Designing a minibinder against a Lachnospiraceae glyoxalase

The target is a glyoxalase from Lachnospiraceae: MVYDKKVLQVFLKNQGKLFDESVADSLEEADEFLDDCCAQVCDSKKALVKYMKDNLDCGGMSDSEILDSAEVFDIGDGRYLVVEG

The starting binder, of 94 residues: SNIRKRRIIQLELLMHLFQKMKGGEVTERLKIYVLRLAENLAALGNPRIQEAYKRLKAAYKAPPEEFIKRYREFLEAVAEVMNFEKAKEFLKNN

Here is the predicted structure of the unmutated complex.
């Protein structure tokens, strides 16, 4: 697996905020989908903000707005998953 | 360059997914993701990209070969409008 189980479980639960239809229904499908999307795991809130501003042109957004973005999934352990969409 | 980093990332993802689909991975979930990325590029307002997007979306339920044909046409439209040489070279080889 490319992504750890905690990341995959969070995506499976919350994918509906980004996609109207389910794109994954199992840990294996979620791992394959996120790998196909080149999804990024950020190791901290600071790393997330830097990543979003450097790569996704979010320079006009506050930290709070970045965290509330549909592309951002809070893993719950200080890490964040970003899915480009 | 006038091309934003985010649009380059989206186009590079679309090129990556195109290769997967040509390799036989034409799945419903990948078509959903491709159409979302394509919609984001069409939202920039260019009429050629918008037309190519509409044709790709209309091919969602078509046989895989037709979806891939419209997908290639979408990539061609974006590559020309953005004048992105990496995408133009990709299309020559794919």
């Amino acid at each position: 697996m490319v992504y750890d189980k905690k990341v995959l479980q969070v995506f499976l639960k919350n994918q509906g905020k980004l996609f109207d239809e389910s794109v994954a229904d199992s840990l294996e499908e979620a791992d394959e989908f996120l790998d196909d999307c080149c999804a990024q795991v950020c190791d901290s809130k600071k790393a997330l903000v830097k990543y979003m501003k450097d790569n996704l042109d979010c320079g006009g957004m506050s930290d709070s707005e970045i965290l509330d973005s549909a592309e951002v999934f809070d893993i719950g352990d200080g890490r964040y998953l970003v899915v480009e969409g | 360059s006038n091309i934003r980093k985010r649009r380059i990332i989206q186009l590079e993802l679309l090129m990556h997914l195109f290769q997967k689909m040509k390799g036989g991975e034409v799945t419903e979930r990948l078509k959903i993701y491709v159409l979302r990325l394509a919609e984001n590029l069409a939202a920039l307002g260019n009429p050629r990209i918008q037309e190519a997007y509409k044709r790709l979306k209309a091919a969602y339920k078509a046989p895989p070969e037709e979806f891939i044909k419209r997908y290639r046409e979408f990539l061609e439209a974006v590559a020309e409008v953005m004048n992105f040489e990496k995408a133009k070279e990709f299309l020559k080889n794919n």

Every structure and effect described here comes from computational prediction, and none is measured.

Is the K5Y/L37H mutant an improvement over its parent, the starting binder, for binding the target?

Prediction: No, it's a step backward. In the parent, binder K5 hydrogen-bonds to the backbone of target D54, while binder L37 only grazes target E84 and G85. The mutant cannot be placed reliably on the target, so its contacts are unknown and neither change can be singled out.

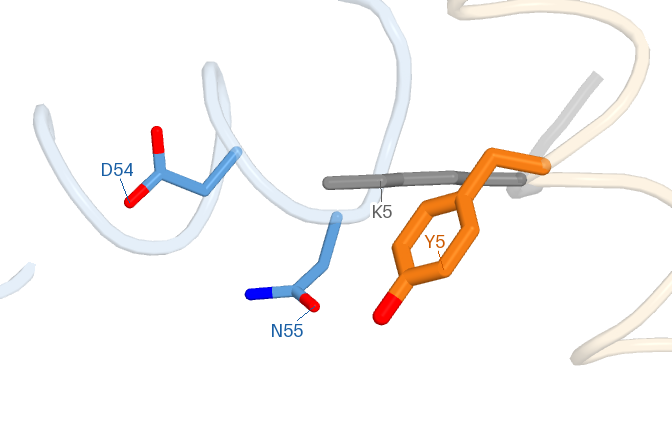
K5Y overlaid on the parent's pose near target D54 and N55, with the old side chain gray, the new one orange and target residues blue. The close-ups each come from a single predicted structure, whose polar contacts are dashed; the description keeps to bonds found in a majority of the models.

Statement: L13M/R36I would impair recognition of the target. True?

Prediction: True, recognition would be impaired. L13, on the binder's first helix, rests against target C38 and E84. R36, on its second helix, lies against target L18, F19 and G85 and hydrogen-bonds to the backbones of L18 and G85. Disturbing either site could be costly, but there is no dependable pose to show which matters.

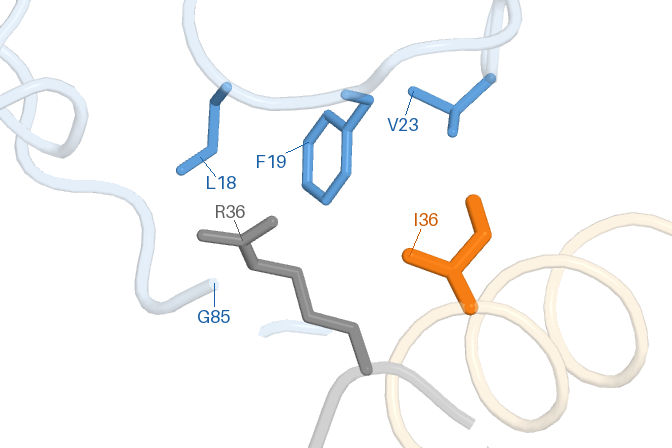
R36I beside target L18, F19, V23 and G85.

Would the R29Y/R36S mutant outcompete the parent for the target?

Prediction: No, plausibly it would lose. R29, on the binder's second helix, touches target V23 and F33 and forms a salt bridge with target E32. Tyrosine lacks that charge, and serine at binder position 36 is probably too short to replace the arginine's packing. The mutant's placement is uncertain, so these are inferences.

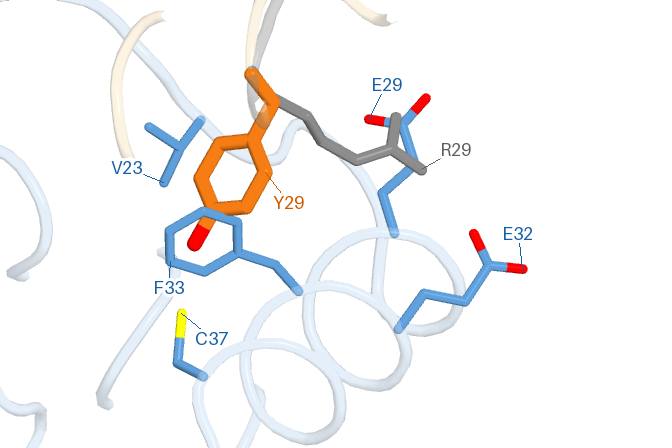
R29Y overlaid on the parent's pose near target V23, E32 and F33.

Does E25K/R29G improve on the parent for binding the target?

Prediction: Yes, a large improvement, and this mutant becomes the parent. In a binder loop, E25 has no lasting contact, whereas K25 forms salt bridges with target E32 and D36. Binder G29 gives up the arginine's bridge and only brushes target V23 and F33. Binder H16 now meets target C38, and binder L30 meets target F33. Reversing the charge beside an acidic patch plausibly helps, as may the room glycine leaves, but the changes are not tested separately.

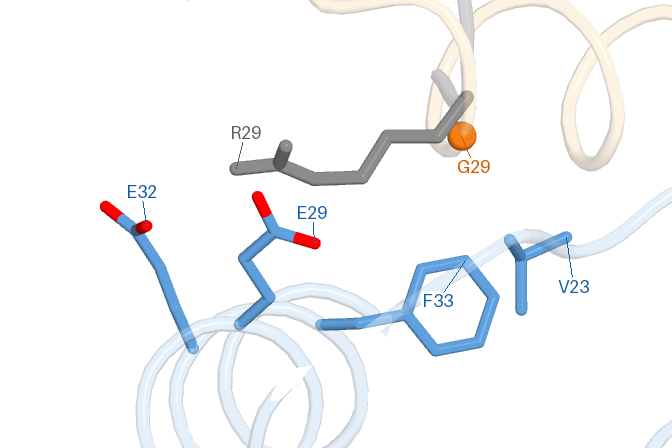
R29G with target V23, E29, E32 and F33.

Statement: L30H would impair recognition of the target. True?

Prediction: Not true; recognition stays steady, and the parent is kept. On the binder's second helix, L30 lies against target F33 and D36. Histidine loses the F33 contact but hydrogen-bonds to D36, apparently an even trade.

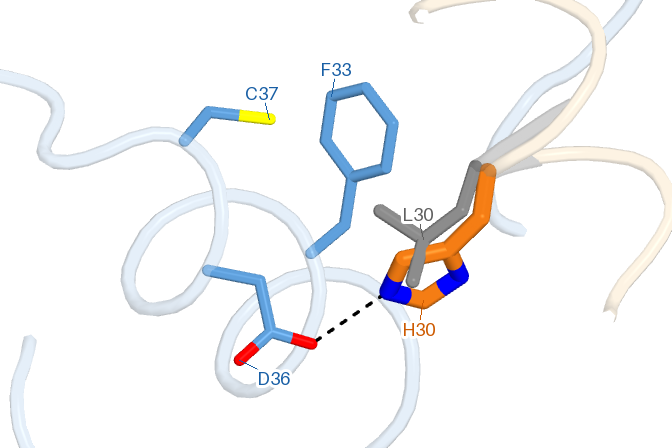
L30H near target F33, D36 and C37.

Would the R4P mutant outcompete the parent for the target?

Prediction: Yes, plausibly it would, and the change is carried forward. Binder R4, in the loop before the first helix, has no persistent contact, and proline only skims target D57. Nearby, binder R6 gains packing against target L56 and E84. Proline's restricted backbone may steady the start of the helix.

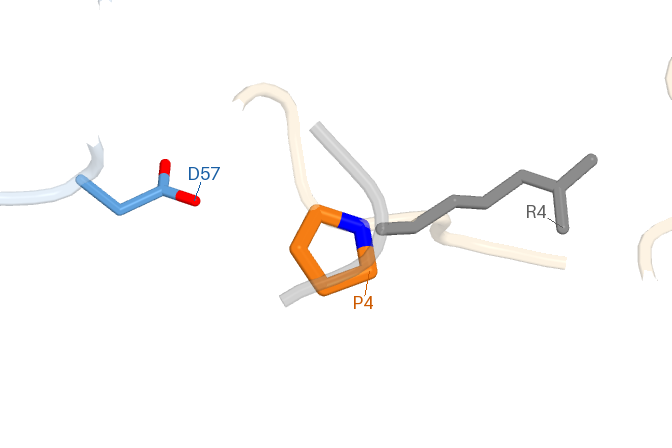
R4P next to target D57.

Is H16R/L17A an improvement over the parent for binding the target?

Prediction: No, it's a step backward. On the binder's first helix, R16 keeps the histidine's contacts with target D36 and C38 and adds a hydrogen bond to the backbone of target D35. Binder A17, however, loses the leucine's contact with target D36, and binder K25, L30 and Y33 each lose some packing. Those losses may outweigh the polar gains.

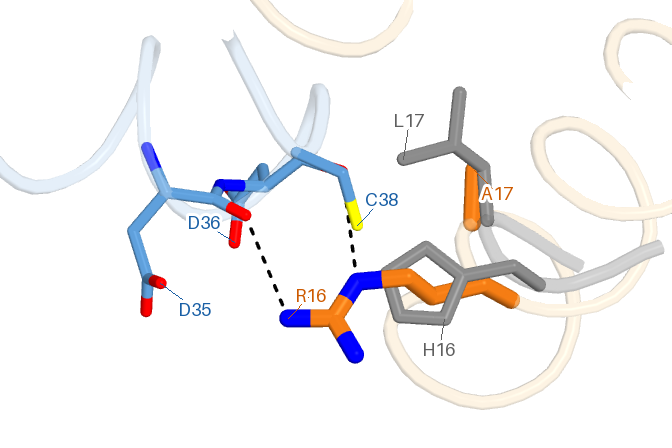
H16R/L17A with target D35, D36 and C38.

Statement: L17K/N40F would impair recognition of the target. True?

Prediction: True, recognition would be severely impaired. In the parent, binder L17 leans on target D36, and N40, on the binder's second helix, hydrogen-bonds to the backbone of target G85. Lysine might seem suited to a neighboring aspartate, but the mutant has no trustworthy pose, so contacts cannot explain the drop.

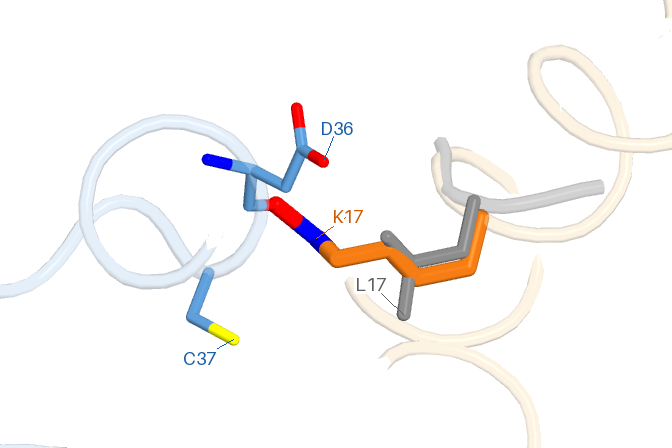
L17K beside target D36 and C37.

Would the Y33R mutant outcompete the parent for the target?

Prediction: No, plausibly it would lose by a wide margin. Y33, on the binder's second helix, nestles against target F19, F33, C37 and E84 and hydrogen-bonds to the E84 backbone. With arginine, no convincing complex emerges. This largely nonpolar patch probably suits an aromatic ring much better than a flexible, charged side chain.

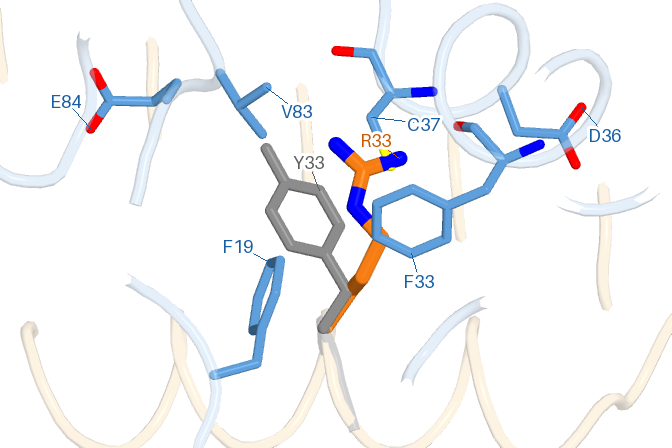
Y33R overlaid on the parent's pose among target F19, F33, C37 and E84.

Does L13G/Y33Q improve on the parent for binding the target?

Prediction: No, it's a long step backward. Binder G13 loses the leucine's contacts with target C38 and E84. Binder Q33 keeps most of the tyrosine's partners and its backbone hydrogen bond, but stops packing against target E84, as do binder R6 and Q10. Looser packing around E84 is a likely cause, and glycine may also weaken the helix.

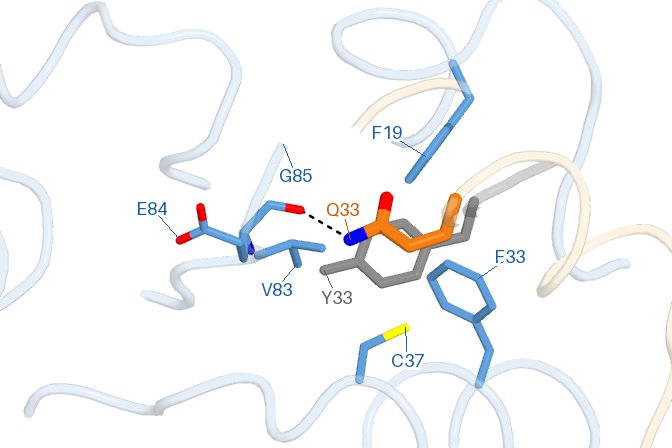
Y33Q among target F19, F33, C37 and E84.

Statement: L17V would impair recognition of the target. True?

Prediction: Not true; recognition would improve, making this the new parent. Valine has less contact with target D36 than leucine does, so the local contact does not explain the gain. Elsewhere, binder K5 and R6 gain hydrogen bonds to target N55 and the L56 backbone, respectively, and binder I32 reaches target F19. The smaller side chain may let the binder settle differently.

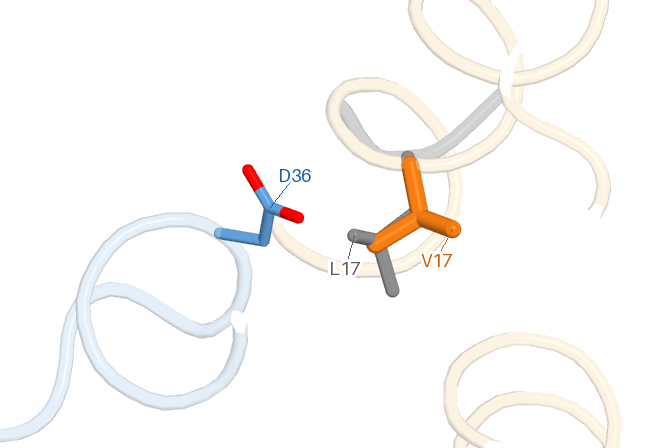
L17V next to target D36.

Would the L30Y mutant outcompete the parent for the target?

Prediction: No, plausibly it would lose. Tyrosine keeps the leucine's contacts with target F33 and D36 and adds a hydrogen bond to D36. However, Y60, on the binder's third helix, loses its hydrogen bond to target E21, which suggests that the larger ring shifts the fit.

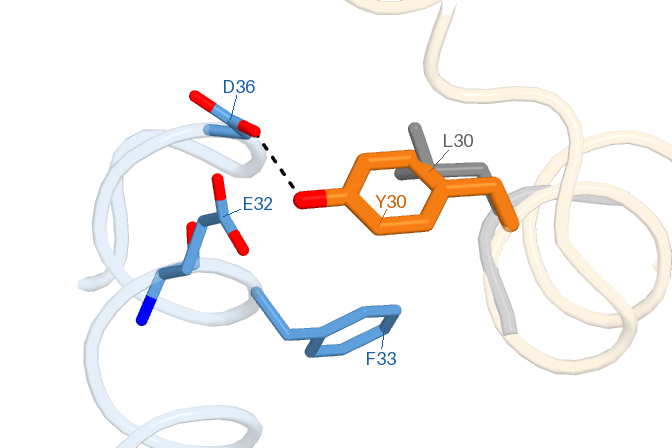
L30Y near target E32, F33 and D36.

Is L13V/I32H an improvement over the parent for binding the target?

Prediction: No, it's a major step backward. Binder L13 sits against target C37, C38 and E84, while valine scarcely reaches C37. On the binder's second helix, I32 covers target loop residues F19, E21 and V23, while histidine only grazes E21. Both helices lose packing, which probably accounts for the decline.

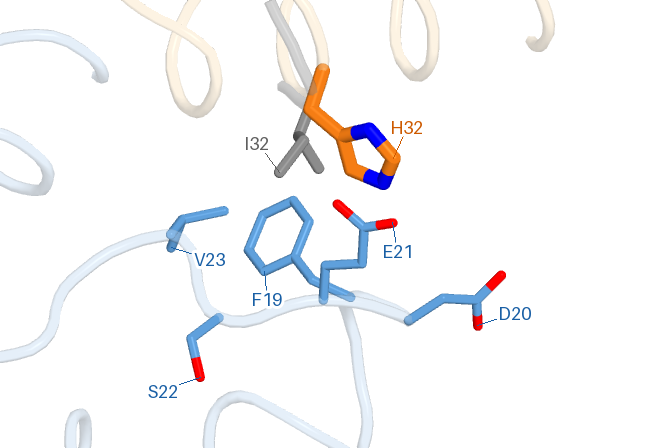
I32H beside target F19, E21 and V23.

Statement: R6T would impair recognition of the target. True?

Prediction: Not true; recognition stays steady, and the parent keeps R6. This arginine, on the binder's first helix, forms salt bridges with target E71 and E84. Threonine gives those up but stays against target L56 and D57 and hydrogen-bonds to D57, which may compensate.

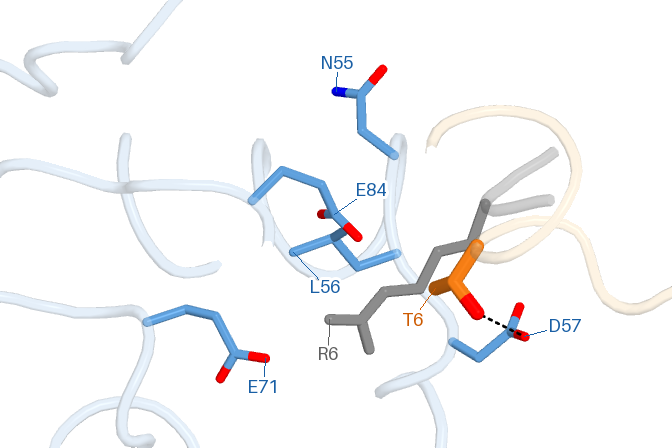
R6T with target L56, D57, E71 and E84.

Would the G29L/Y60F mutant outcompete the parent for the target?

Prediction: No, plausibly it would lose badly. Binder L29 makes fuller contact with target V23 than glycine does, but binder F60 lacks the hydroxyl that bonds to target E21. Binder R6 also loses contacts with target L56, D57 and E84. Added bulk at position 29 may displace the binder, though this pair cannot separate that from the missing hydroxyl.

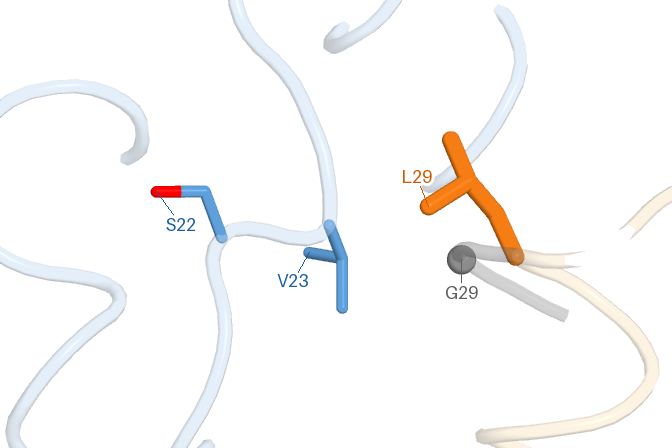
G29L near target S22 and V23.

Does I9R improve on the parent for binding the target?

Prediction: Yes, an improvement, and it is carried forward. On the binder's first helix, I9 rests against target N55, whereas arginine forms a salt bridge with target E84. Binder H16 also regains target C38, although binder K5 and R6 shed some contacts. A long, positive side chain seems well matched to the nearby glutamate.

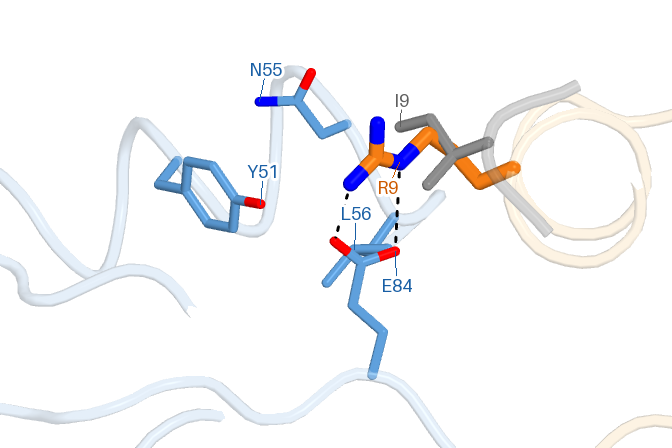
I9R with target Y51, N55, L56 and E84.

Statement: N40F alone would impair recognition of the target. True?

Prediction: Not true; recognition stays steady, and the parent is unchanged. Phenylalanine replaces the hydrogen bond to the backbone of target G85 with packing against the same residue. This points to L17K as the likelier problem in L17K/N40F, although the parent has changed since then.

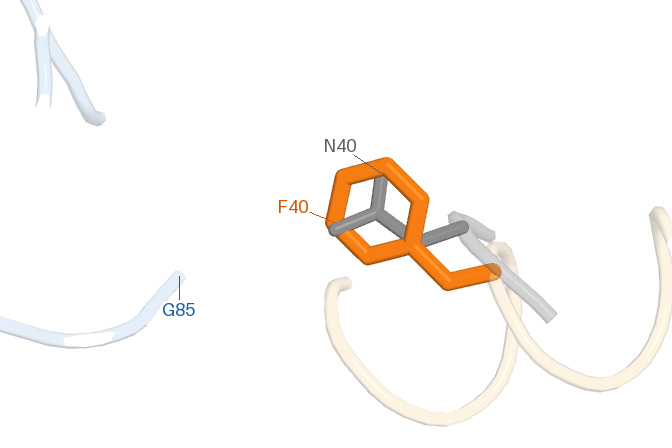
N40F next to target G85.

Would the E28K/R36L mutant outcompete the parent for the target?

Prediction: Yes, plausibly it would, and it becomes the parent. On the binder's second helix, E28 has no stable partner, whereas K28 forms a salt bridge with target E21. Binder L36 loses the arginine's hydrogen bonds but still lies against target L18, F19 and G85. Binder Q10 picks up a hydrogen bond to the target G85 backbone, and binder Y60 bonds to target E21. Better charge matching and nonpolar packing may both contribute.

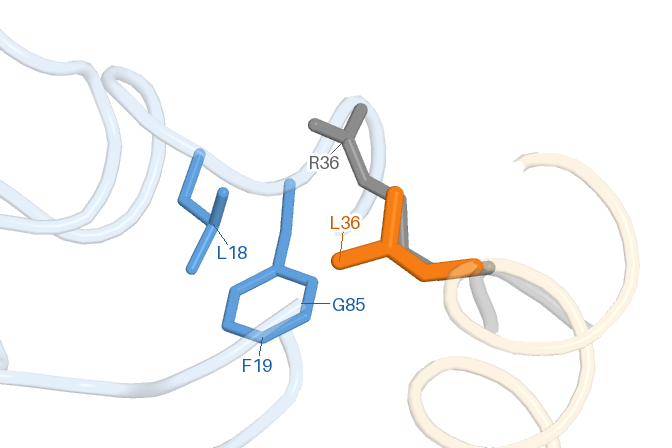
R36L beside target L18, F19 and G85.

Is Y60H an improvement over the parent for binding the target?

Prediction: No, it's on par, and the parent keeps Y60. Histidine loses the hydrogen bond to target E21, and binder K28 loses its packing there. That hydrogen bond appears dispensable in this parent, perhaps because the K28 salt bridge remains.

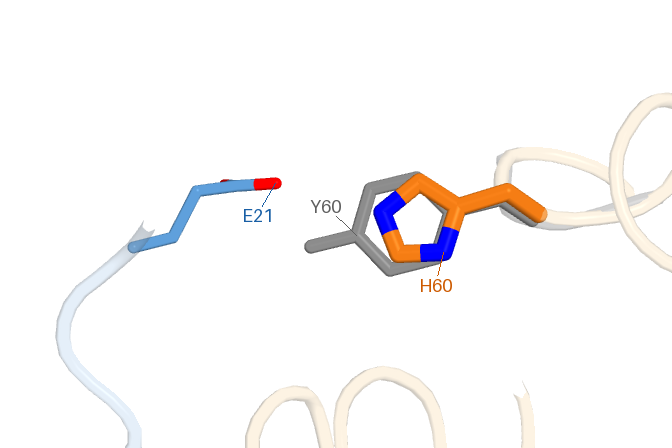
Y60H next to target E21.

The best design overall carries R4P/I9R/L17V/E25K/E28K/R29G/R36L. It has a confidently modelled interface and is predicted to bind far better than the start. Its sequence is: SNIPKRRIRQLELLMHVFQKMKGGKVTKGLKIYVLLLAENLAALGNPRIQEAYKRLKAAYKAPPEEFIKRYREFLEAVAEVMNFEKAKEFLKNN

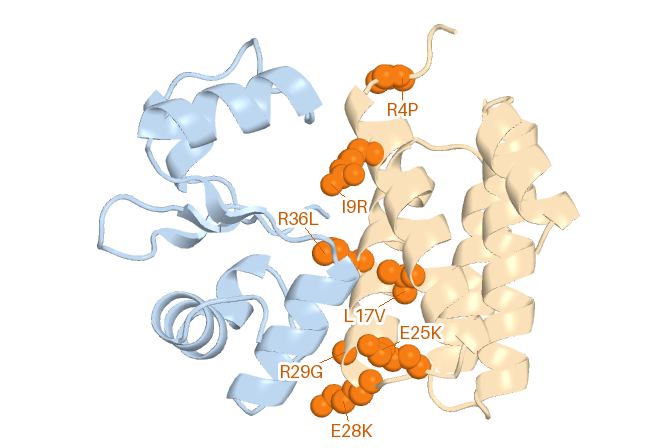
The whole final complex, with the target pale blue, the binder pale orange and side chains that differ from the start as orange spheres.

What does this target want from a binder?

The predictions favor a well-packed, largely nonpolar center. The clearest case is aromatic binder Y33 against target F19, F33, C37 and E84. Around it, binder L13 meets target C38 and E84, binder L30 meets target F33 and D36, and binder I32 and L36 cover the target stretch from L18 to V23. Mutants that shrink binder position 13 or make position 32 polar fare much worse, although each carries a second change.

Around that center, the predictions favor positive side chains facing the target's acids: binder R9 at target E84, binder K20 and K25 at target D36, and binder K28 at target E21. They also favor proline at binder position 4, valine at 17 and, together with K25, glycine at 29. Binder positions 6, 40 and 60 each tolerate an alternative.

The predictions argue against arginine at binder position 33 and tyrosine at 30 and, less certainly, against lysine at 17 and bulk at 29. An added charge or hydrogen bond seems to help only when the surrounding fit is largely preserved.